User: The surface this antibody Fv covers is a helix near the target's N-terminus, plus neighbouring loops and part of a C-terminal helix. The target is a pyridoxamine 5'-phosphate oxidase-related FMN-binding protein from Aquificota.

Target: MLNKNLMKLLNDLTPAVFATVDGDKPYLAFVSWLIAKDQNTLRVALSKNSKSVENVKNNPNVAISVFGPEIAATIYGKAEIIKNSIEDIPFGVSVLEVKVENVVDNLFPGATVKGTIPFEHTGNVQKALELDDKVLKALRS

Starting Fv: VH: EVQLVESGGGLVQPGGSLRLSCAASGFTISLYKIHWVRQAPGKGLEWVGLINLQNGRIIYDPKFQDRATISADNSKNTAYLQMNSLRAEDTAVYYCARDPVLVIDYWGQGTLVTVSS VL: DIQMTQSPSSLSASVGDRVTITCRASRDISKFLNWYQQKPGKAPKVLIYYADTLHEGVPSRFSGSGSGTDYTLTISSLQPEDFATYYCLQDYRTPWTFGQGTKVEIK

Co-folded model of the target and the binder:
Amino acid sequence: MLNKNLMKLLNDLTPAVFATVDGDKPYLAFVSWLIAKDQNTLRVALSKNSKSVENVKNNPNVAISVFGPEIAATIYGKAEIIKNSIEDIPFGVSVLEVKVENVVDNLFPGATVKGTIPFEHTGNVQKALELDDKVLKALRS
Amino acid sequence: EVQLVESGGGLVQPGGSLRLSCAASGFTISLYKIHWVRQAPGKGLEWVGLINLQNGRIIYDPKFQDRATISADNSKNTAYLQMNSLRAEDTAVYYCARDPVLVIDYWGQGTLVTVSS
Amino acid sequence: DIQMTQSPSSLSASVGDRVTITCRASRDISKFLNWYQQKPGKAPKVLIYYADTLHEGVPSRFSGSGSGTDYTLTISSLQPEDFATYYCLQDYRTPWTFGQGTKVEIK
Repeated sequence: MLNKNLMKLLNDLTPAVFATVDGDKPYLAFVSWLIAKDQNTLRVALSKNSKSVENVKNNPNVAISVFGPEIAATIYGKAEIIKNSIEDIPFGVSVLEVKVENVVDNLFPGATVKGTIPFEHTGNVQKALELDDKVLKALRS
Repeated sequence: EVQLVESGGGLVQPGGSLRLSCAASGFTISLYKIHWVRQAPGKGLEWVGLINLQNGRIIYDPKFQDRATISADNSKNTAYLQMNSLRAEDTAVYYCARDPVLVIDYWGQGTLVTVSS
Repeated sequence: DIQMTQSPSSLSASVGDRVTITCRASRDISKFLNWYQQKPGKAPKVLIYYADTLHEGVPSRFSGSGSGTDYTLTISSLQPEDFATYYCLQDYRTPWTFGQGTKVEIK
């Protein structure tokens, strides 16, 4: 069950590392379209053709490594594709729902995390932010 | 010591514009969200918008969207609110406030904007 | 937009009284509800976030509760320094919206 700090962090789009299983090997991907739907449920959006989505079809076990102010956590769970493609996004973005099974605190004594994974849009920034808004609406629906 | 200091308020004629500054010290604004909130004299608090400096998202209350611009200059550790087409009802104390994700935790002292002919 | 309705608009109470202020949201805000105290001529200060979490340094006589649409701030034993206006804020969905405020006057 997500604690209050993770609920506050994940109420809006949060960058994270999304781990899936490819046979017997871990596969990690950077994602920026992640929210918490409730204390037991995450939603993540990814290209429908991504390796992560393919991996989930074969093995639902996933992990999400997330960072924020004084937050470093790994969220374990099982993922399911709940929408194959978001209607307003023609190039195909899938929505996955992750049922949370366990949350691990990864902070260690003597250090802390200062914020989320930093990133910036480098192409057409306005179009990227408009896409983020469309995805966020789909994740919250 | 976390501090936010607003400036740029004052008397403005209707239809005019102002650019408010929010100078931060004791923390680096690029790691935070910065909100703008206003309070008309004797009235309650009203959220204007935010800038998330970690990812570049800017969100406005729709009632201000067409005449407000929120921005920041990380090299000066300062956020800005530009307000255009000012009206008498825009008379208020304007606050900036810091949000480290959990909650808006520190507010500036505010700067008064008076819109009067 | 999510509308926040605070009650009462004002109240008078004696030192030592238990004071209860309520905030109702127009839809479920899932505990994304914060409480602020504002003294005359000053900026607001956060008391409580996520409905029931006391912000660091806030006296334990302040507490919050609620879920869904209905939220409550309680001051268990009112002190002279608690004369202020109190606001709730929902931070569930933008635009963020405040309640209209509750003025607490000490007799």

Numbering is sequential along each chain, with binder residues marked VH or VL. What do the comparisons rest on?

Model: Every structure and outcome is computed, and none has been checked by experiment.

User: For round one, is VH P100→Y and V103→M with VL T53→I worth synthesizing for tighter binding?

Model: No, it is predicted to bind worse than the start. VH Y100 gains packing on target P69, but VL I53 lacks the hydroxyl to hydrogen-bond with target K4, and VL D91 loses its backbone bond to target N11. The polar losses may outweigh the gain.

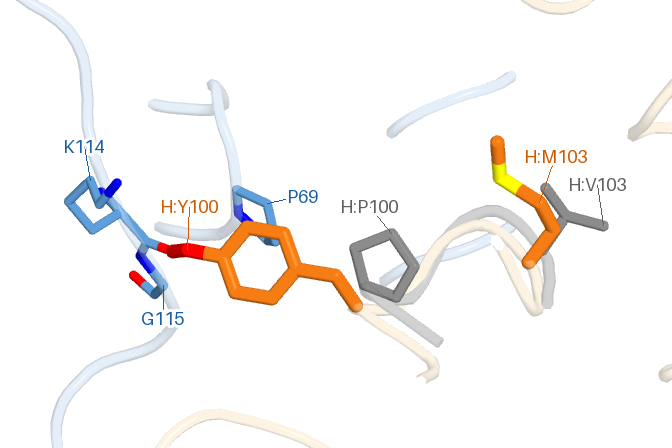
VH P100→Y and V103→M near target P69 and K114, with old side chains gray, new ones orange and target residues blue. Dashes in these pictures mark polar contacts in a single prediction; the text goes by what most predictions agree on, which may be fewer bonds.

User: Can VH Q54→L, V101→F and L102→D out-bind the start?

Model: No, the prediction falls far short, with no reliable placement on the target. Originally VH Q54 hydrogen-bonds to target T116, VH V101 rests on target L9 and P69, and VH L102 on target N5 and K8. Extra bulk and charge may suit this partly nonpolar patch poorly.

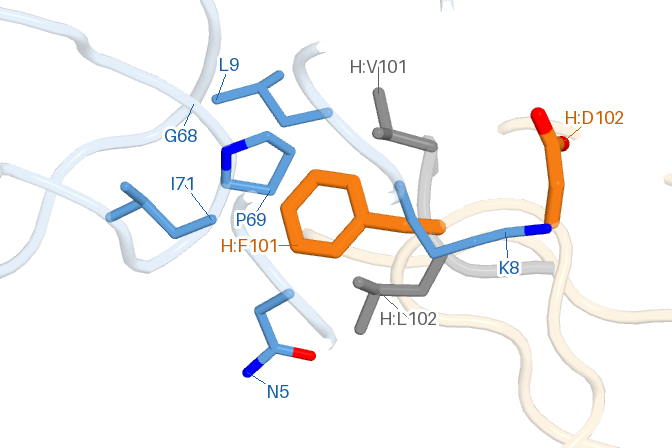
VH V101→F and L102→D near target K8, L9 and P69.

User: Does VH T28→S with L102→Y improve affinity?

Model: Yes, predicted affinity improves, making this the best design so far. VH Y102 keeps leucine's contacts, including a backbone hydrogen bond to target K8. It also reaches target P69 and I71 and bonds to the P69 backbone. VH position 28 makes no consistent contact either way, so tyrosine is the likelier cause, though it is not tested alone.

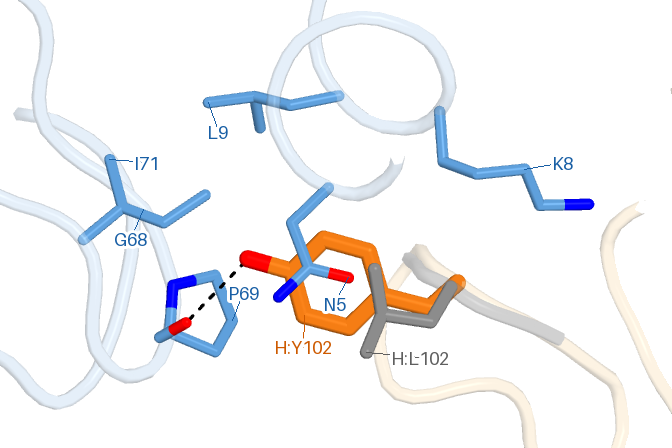
VH L102→Y near target K8, P69 and I71.

User: With VH I58→R, P100→N and Y102→F, does the binder hold on any differently?

Model: Yes, it is predicted to hold better, and all three carry forward. VH F102 still lies against target N5, K8 and I71 but gives up the P69 contacts. VH position 58 stays off the interface, and VH N100 only grazes target P69, as proline does. These contacts do not explain the gain.

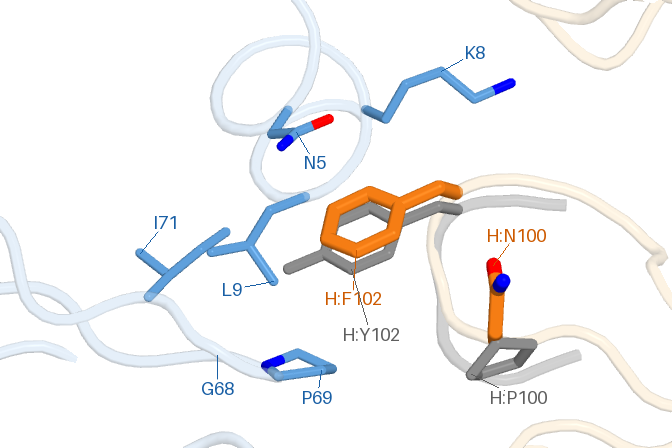
VH Y102→F and P100→N near target K8, P69 and I71.

User: Is VH F102→L with VL Y49→N worth making?

Model: Probably not; predicted binding looks unchanged, so neither is kept. VH L102 covers target K8, L9, P69 and I71, while VH V101 loses its packing. VL position 49 trades a glancing contact with target K4 for a hydrogen bond to K8. Gains and losses seem to cancel.

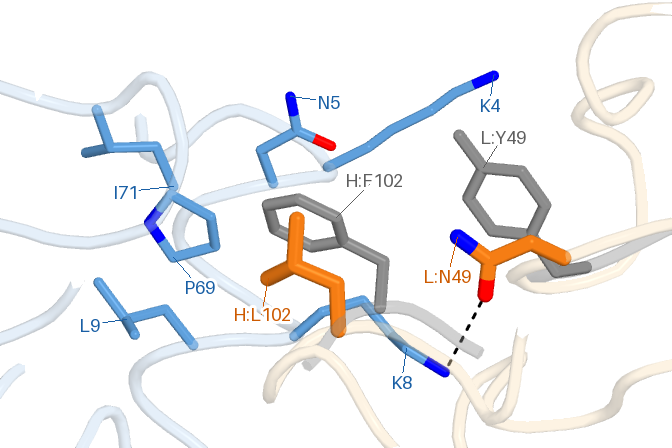
VH F102→L and VL Y49→N near target K4, K8 and I71.

User: Can VL Y50→H, D91→S and Y92→F beat the best design so far?

Model: No, it is predicted to be far worse, and no dependable complex emerges. The replacements shrink the ring lying across target K4, M7 and K8 and remove the carboxylate paired with K8. Either could matter. VL Y92 bonds to target N11 through its backbone, which phenylalanine could in principle preserve.

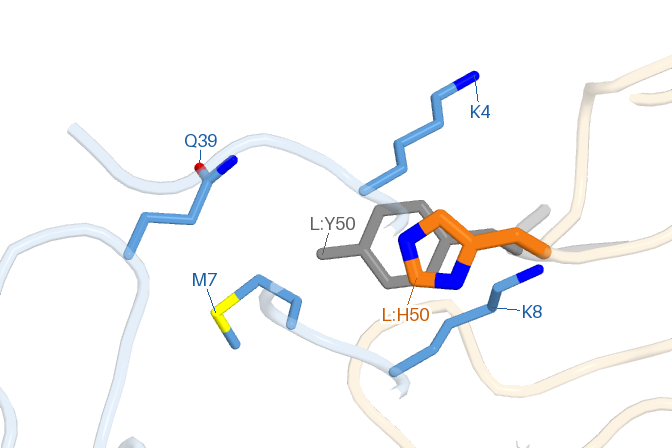
VL Y50→H near target K4, M7 and K8.

User: Do VH Q54→T and R57→Y raise affinity?

Model: No, predicted affinity drops. The shorter VH T54 loses glutamine's hydrogen bonds to target T116. VH Y57 settles against target L129 and bonds to D132, but gives up arginine's salt bridge to D133. The new contacts apparently do not compensate.

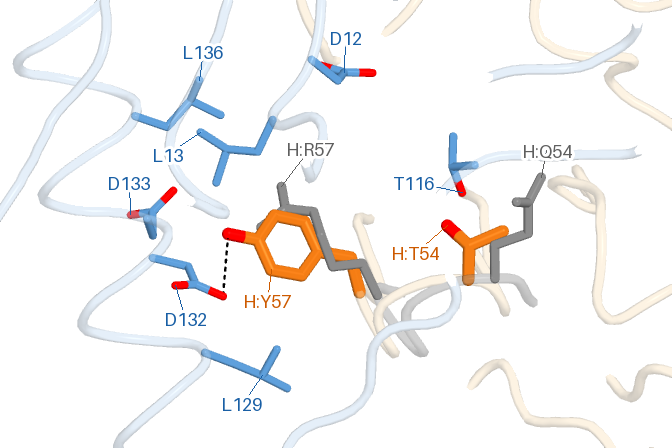
VH R57→Y and Q54→T near target T116, D132 and D133.

User: Do VL F32→I, Y50→H and R93→G change the binder's grip?

Model: Yes, the predicted grip is far weaker, with no trustworthy bound arrangement. Both rings covering target M7 and K8 are replaced, and glycine removes the side chain that meets target N11 and R140. The damage cannot be assigned to one replacement.

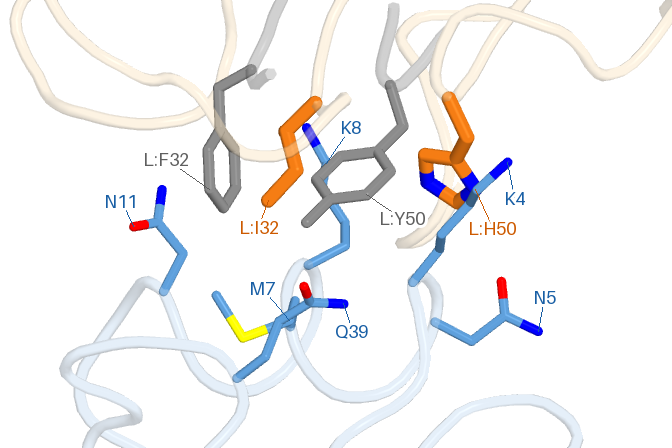
VL Y50→H and F32→I near target M7, K8 and N11.

User: Would VH N100→V with VL Y92→Q merit synthesis?

Model: No, it is expected to bind far worse. VL Q92 keeps the backbone bond to target N11, and VH V100 loses only a faint touch on target P69. However, VH V101 comes off target L9 and P69, and VH Q54 loses its bond to the target T116 backbone. An indirect effect on loop shape is plausible.

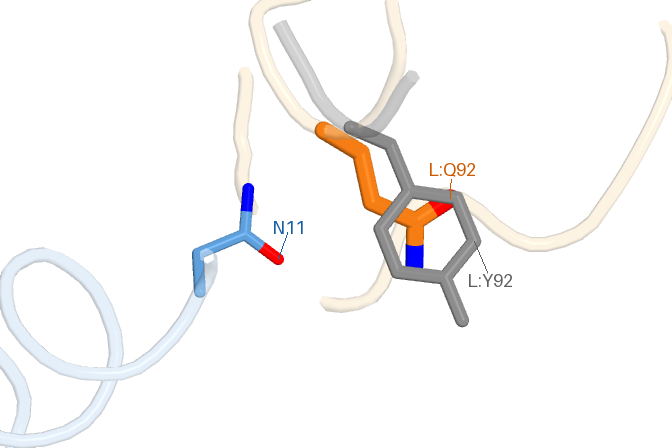
VL Y92→Q beside target N11.

User: Can VL F32→T with Y49→H out-bind the best design so far?

Model: No, it falls far short in the prediction. VL F32 spans target M7, K8 and N11, whereas the small threonine merely brushes K8. VL H49 loses an already marginal contact with target K4, so the missing phenylalanine ring is the likelier problem.

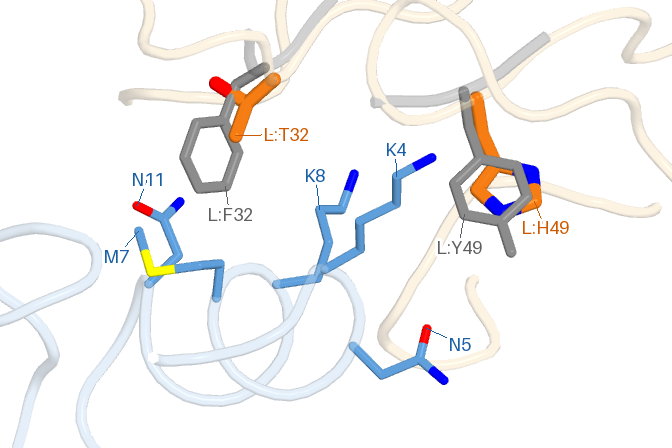
VL F32→T and Y49→H near target K4, M7 and K8.

User: Is affinity any higher with VH L31→W and V101→E plus VL F32→W?

Model: No, computed affinity drops sharply, and the binder's position becomes uncertain. Glutamate puts a charge where valine meets the nonpolar target L9 and P69. The tryptophans add bulk where VH L31 meets target K114 and VL F32 meets the helix. Any of these might disrupt the fit.

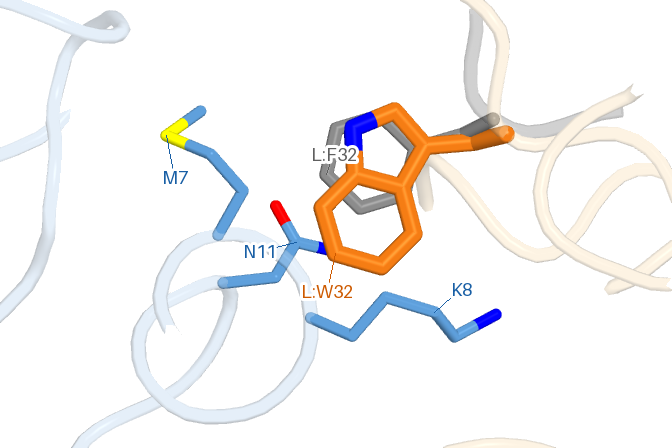
VL F32→W near target M7, K8 and N11.

User: If we swap in VL F32→Y and Y50→G, does the hold change?

Model: Yes, the modelled hold is far weaker. VL Y32 retains the ring's packing and adds a bond to the target M7 backbone. VL G50, however, scarcely reaches target K4 and K8, which suggests that losing the tyrosine there is costly.

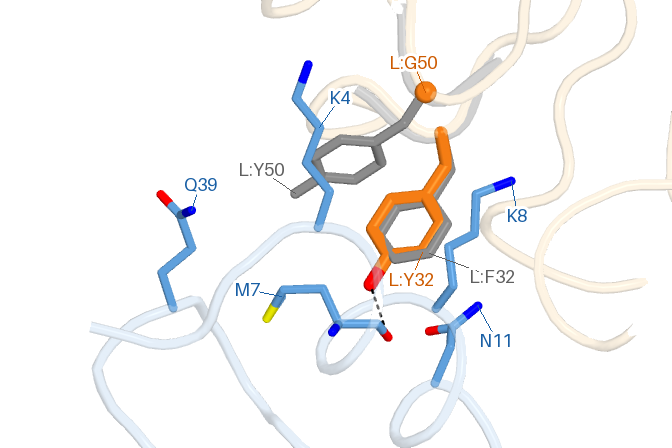
VL F32→Y and Y50→G near target K4, M7 and K8.

User: Is VH Q54→L with VL R93→E worth synthesizing?

Model: No, predicted binding is worse. Leucine cannot make glutamine's hydrogen bonds to target T116. VL R93 sits near the like-charged target R140, so reversing its charge might look attractive. Yet glutamate forms no lasting contact, giving up both the packing on R140 and the bond to target N11.

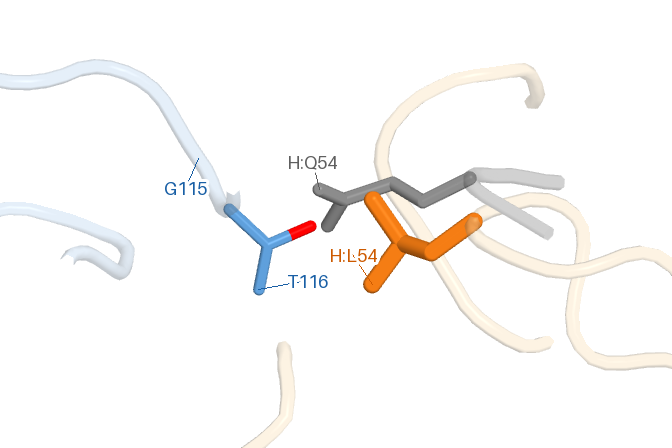
VH Q54→L near target G115 and T116.

User: Can VL F32→Q, Y50→V and D91→E overtake the best design so far?

Model: No, it is predicted to fall short. VL E91 keeps the salt bridge to target K8 but loses the backbone bond to N11, while VL Q32 gains a bond to N11. Neither VL Q32 nor VL V50 covers target M7 as the rings do, which may contribute.

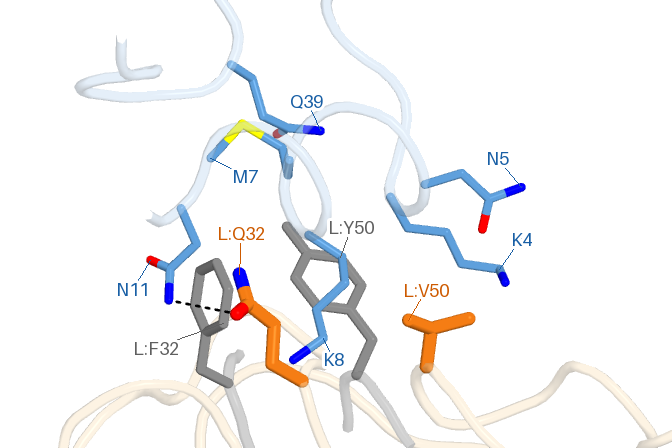
VL F32→Q and Y50→V near target M7, K8 and N11.

User: Does VH F102→Y with VL S30→M and Y49→W improve affinity?

Model: Yes, predicted affinity improves, and all three are kept. VH Y102 regains its packing and hydrogen bond at target P69. VL M30 reaches target D38, where serine has no stable contact. In the framework, VL W49 lies against target K4 and K8, where tyrosine only skims K4. Each may contribute.

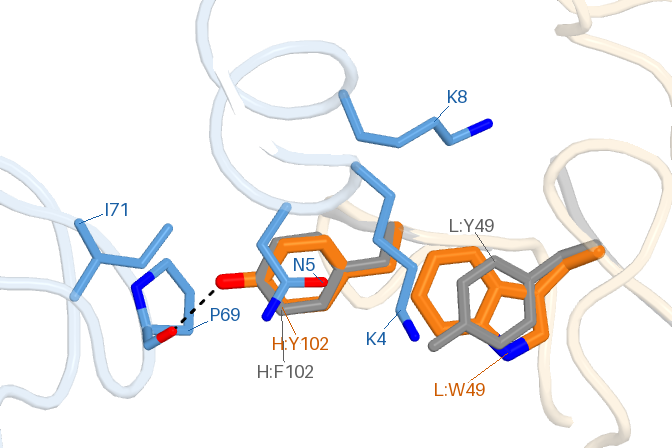
VH F102→Y and VL Y49→W near target K4, K8 and P69.

User: With VH N55→M and VL D91→Q, does the binder hold differently?

Model: Yes, it is predicted to lose much of its hold. VH position 55 goes from grazing target L129 to resting on F119, but neutral VL Q91 loses the salt bridge to target K8. VH Y102 also loses its backbone bond to K8, and VH R57 its bridge to target D12. The missing negative charge is a likely cause.

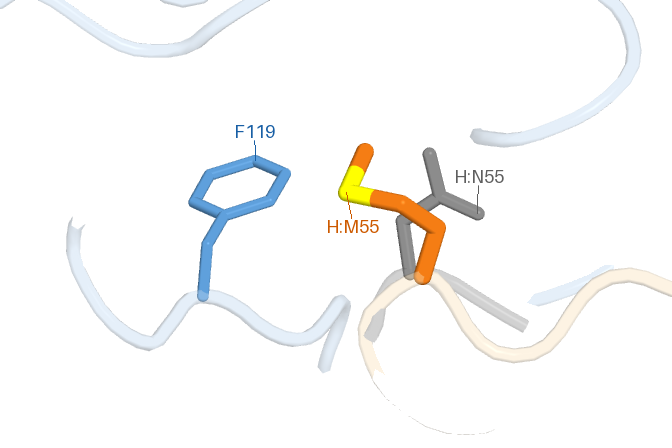
VH N55→M beside target F119.

User: Which design comes out best, and what does this target want?

Model: The design from round fifteen, which is predicted to bind far better than the start. It carries VH T28→S, I58→R, P100→N and L102→Y, with VL S30→M and Y49→W.

Final Fv: VH: EVQLVESGGGLVQPGGSLRLSCAASGFSISLYKIHWVRQAPGKGLEWVGLINLQNGRRIYDPKFQDRATISADNSKNTAYLQMNSLRAEDTAVYYCARDNVYVIDYWGQGTLVTVSS VL: DIQMTQSPSSLSASVGDRVTITCRASRDIMKFLNWYQQKPGKAPKVLIWYADTLHEGVPSRFSGSGSGTDYTLTISSLQPEDFATYYCLQDYRTPWTFGQGTKVEIK

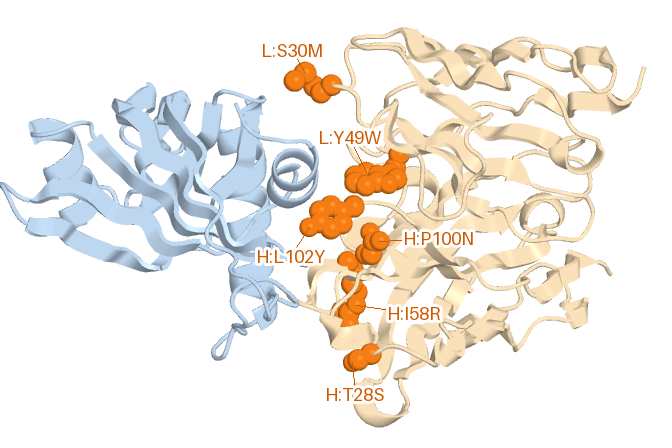
The final complex, with the target pale blue, the binder pale orange and changed side chains as orange spheres.

The predictions favor surrounding target K8 and its helix with aromatic rings, at VL F32, W49 and Y50 and VH Y102, while VL D91 pairs with its charge. This suits lysine, which has a nonpolar stem and a positive tip. VH position 102 also accepts phenylalanine or leucine in some combinations.

Around that core, they favor a small nonpolar VH V101 against target L9 and P69, a hydrogen-bonding VH Q54 at target T116, and a positive VH R57 by target D12 and D133. VL R93 engages target N11, and the long VL M30 reaches target D38.

They disfavor designs that shrink the rings at VL positions 32 and 50, neutralize VL D91, or put acids at VH positions 101 or 102. Because every round combines replacements, these preferences for single positions remain inferences.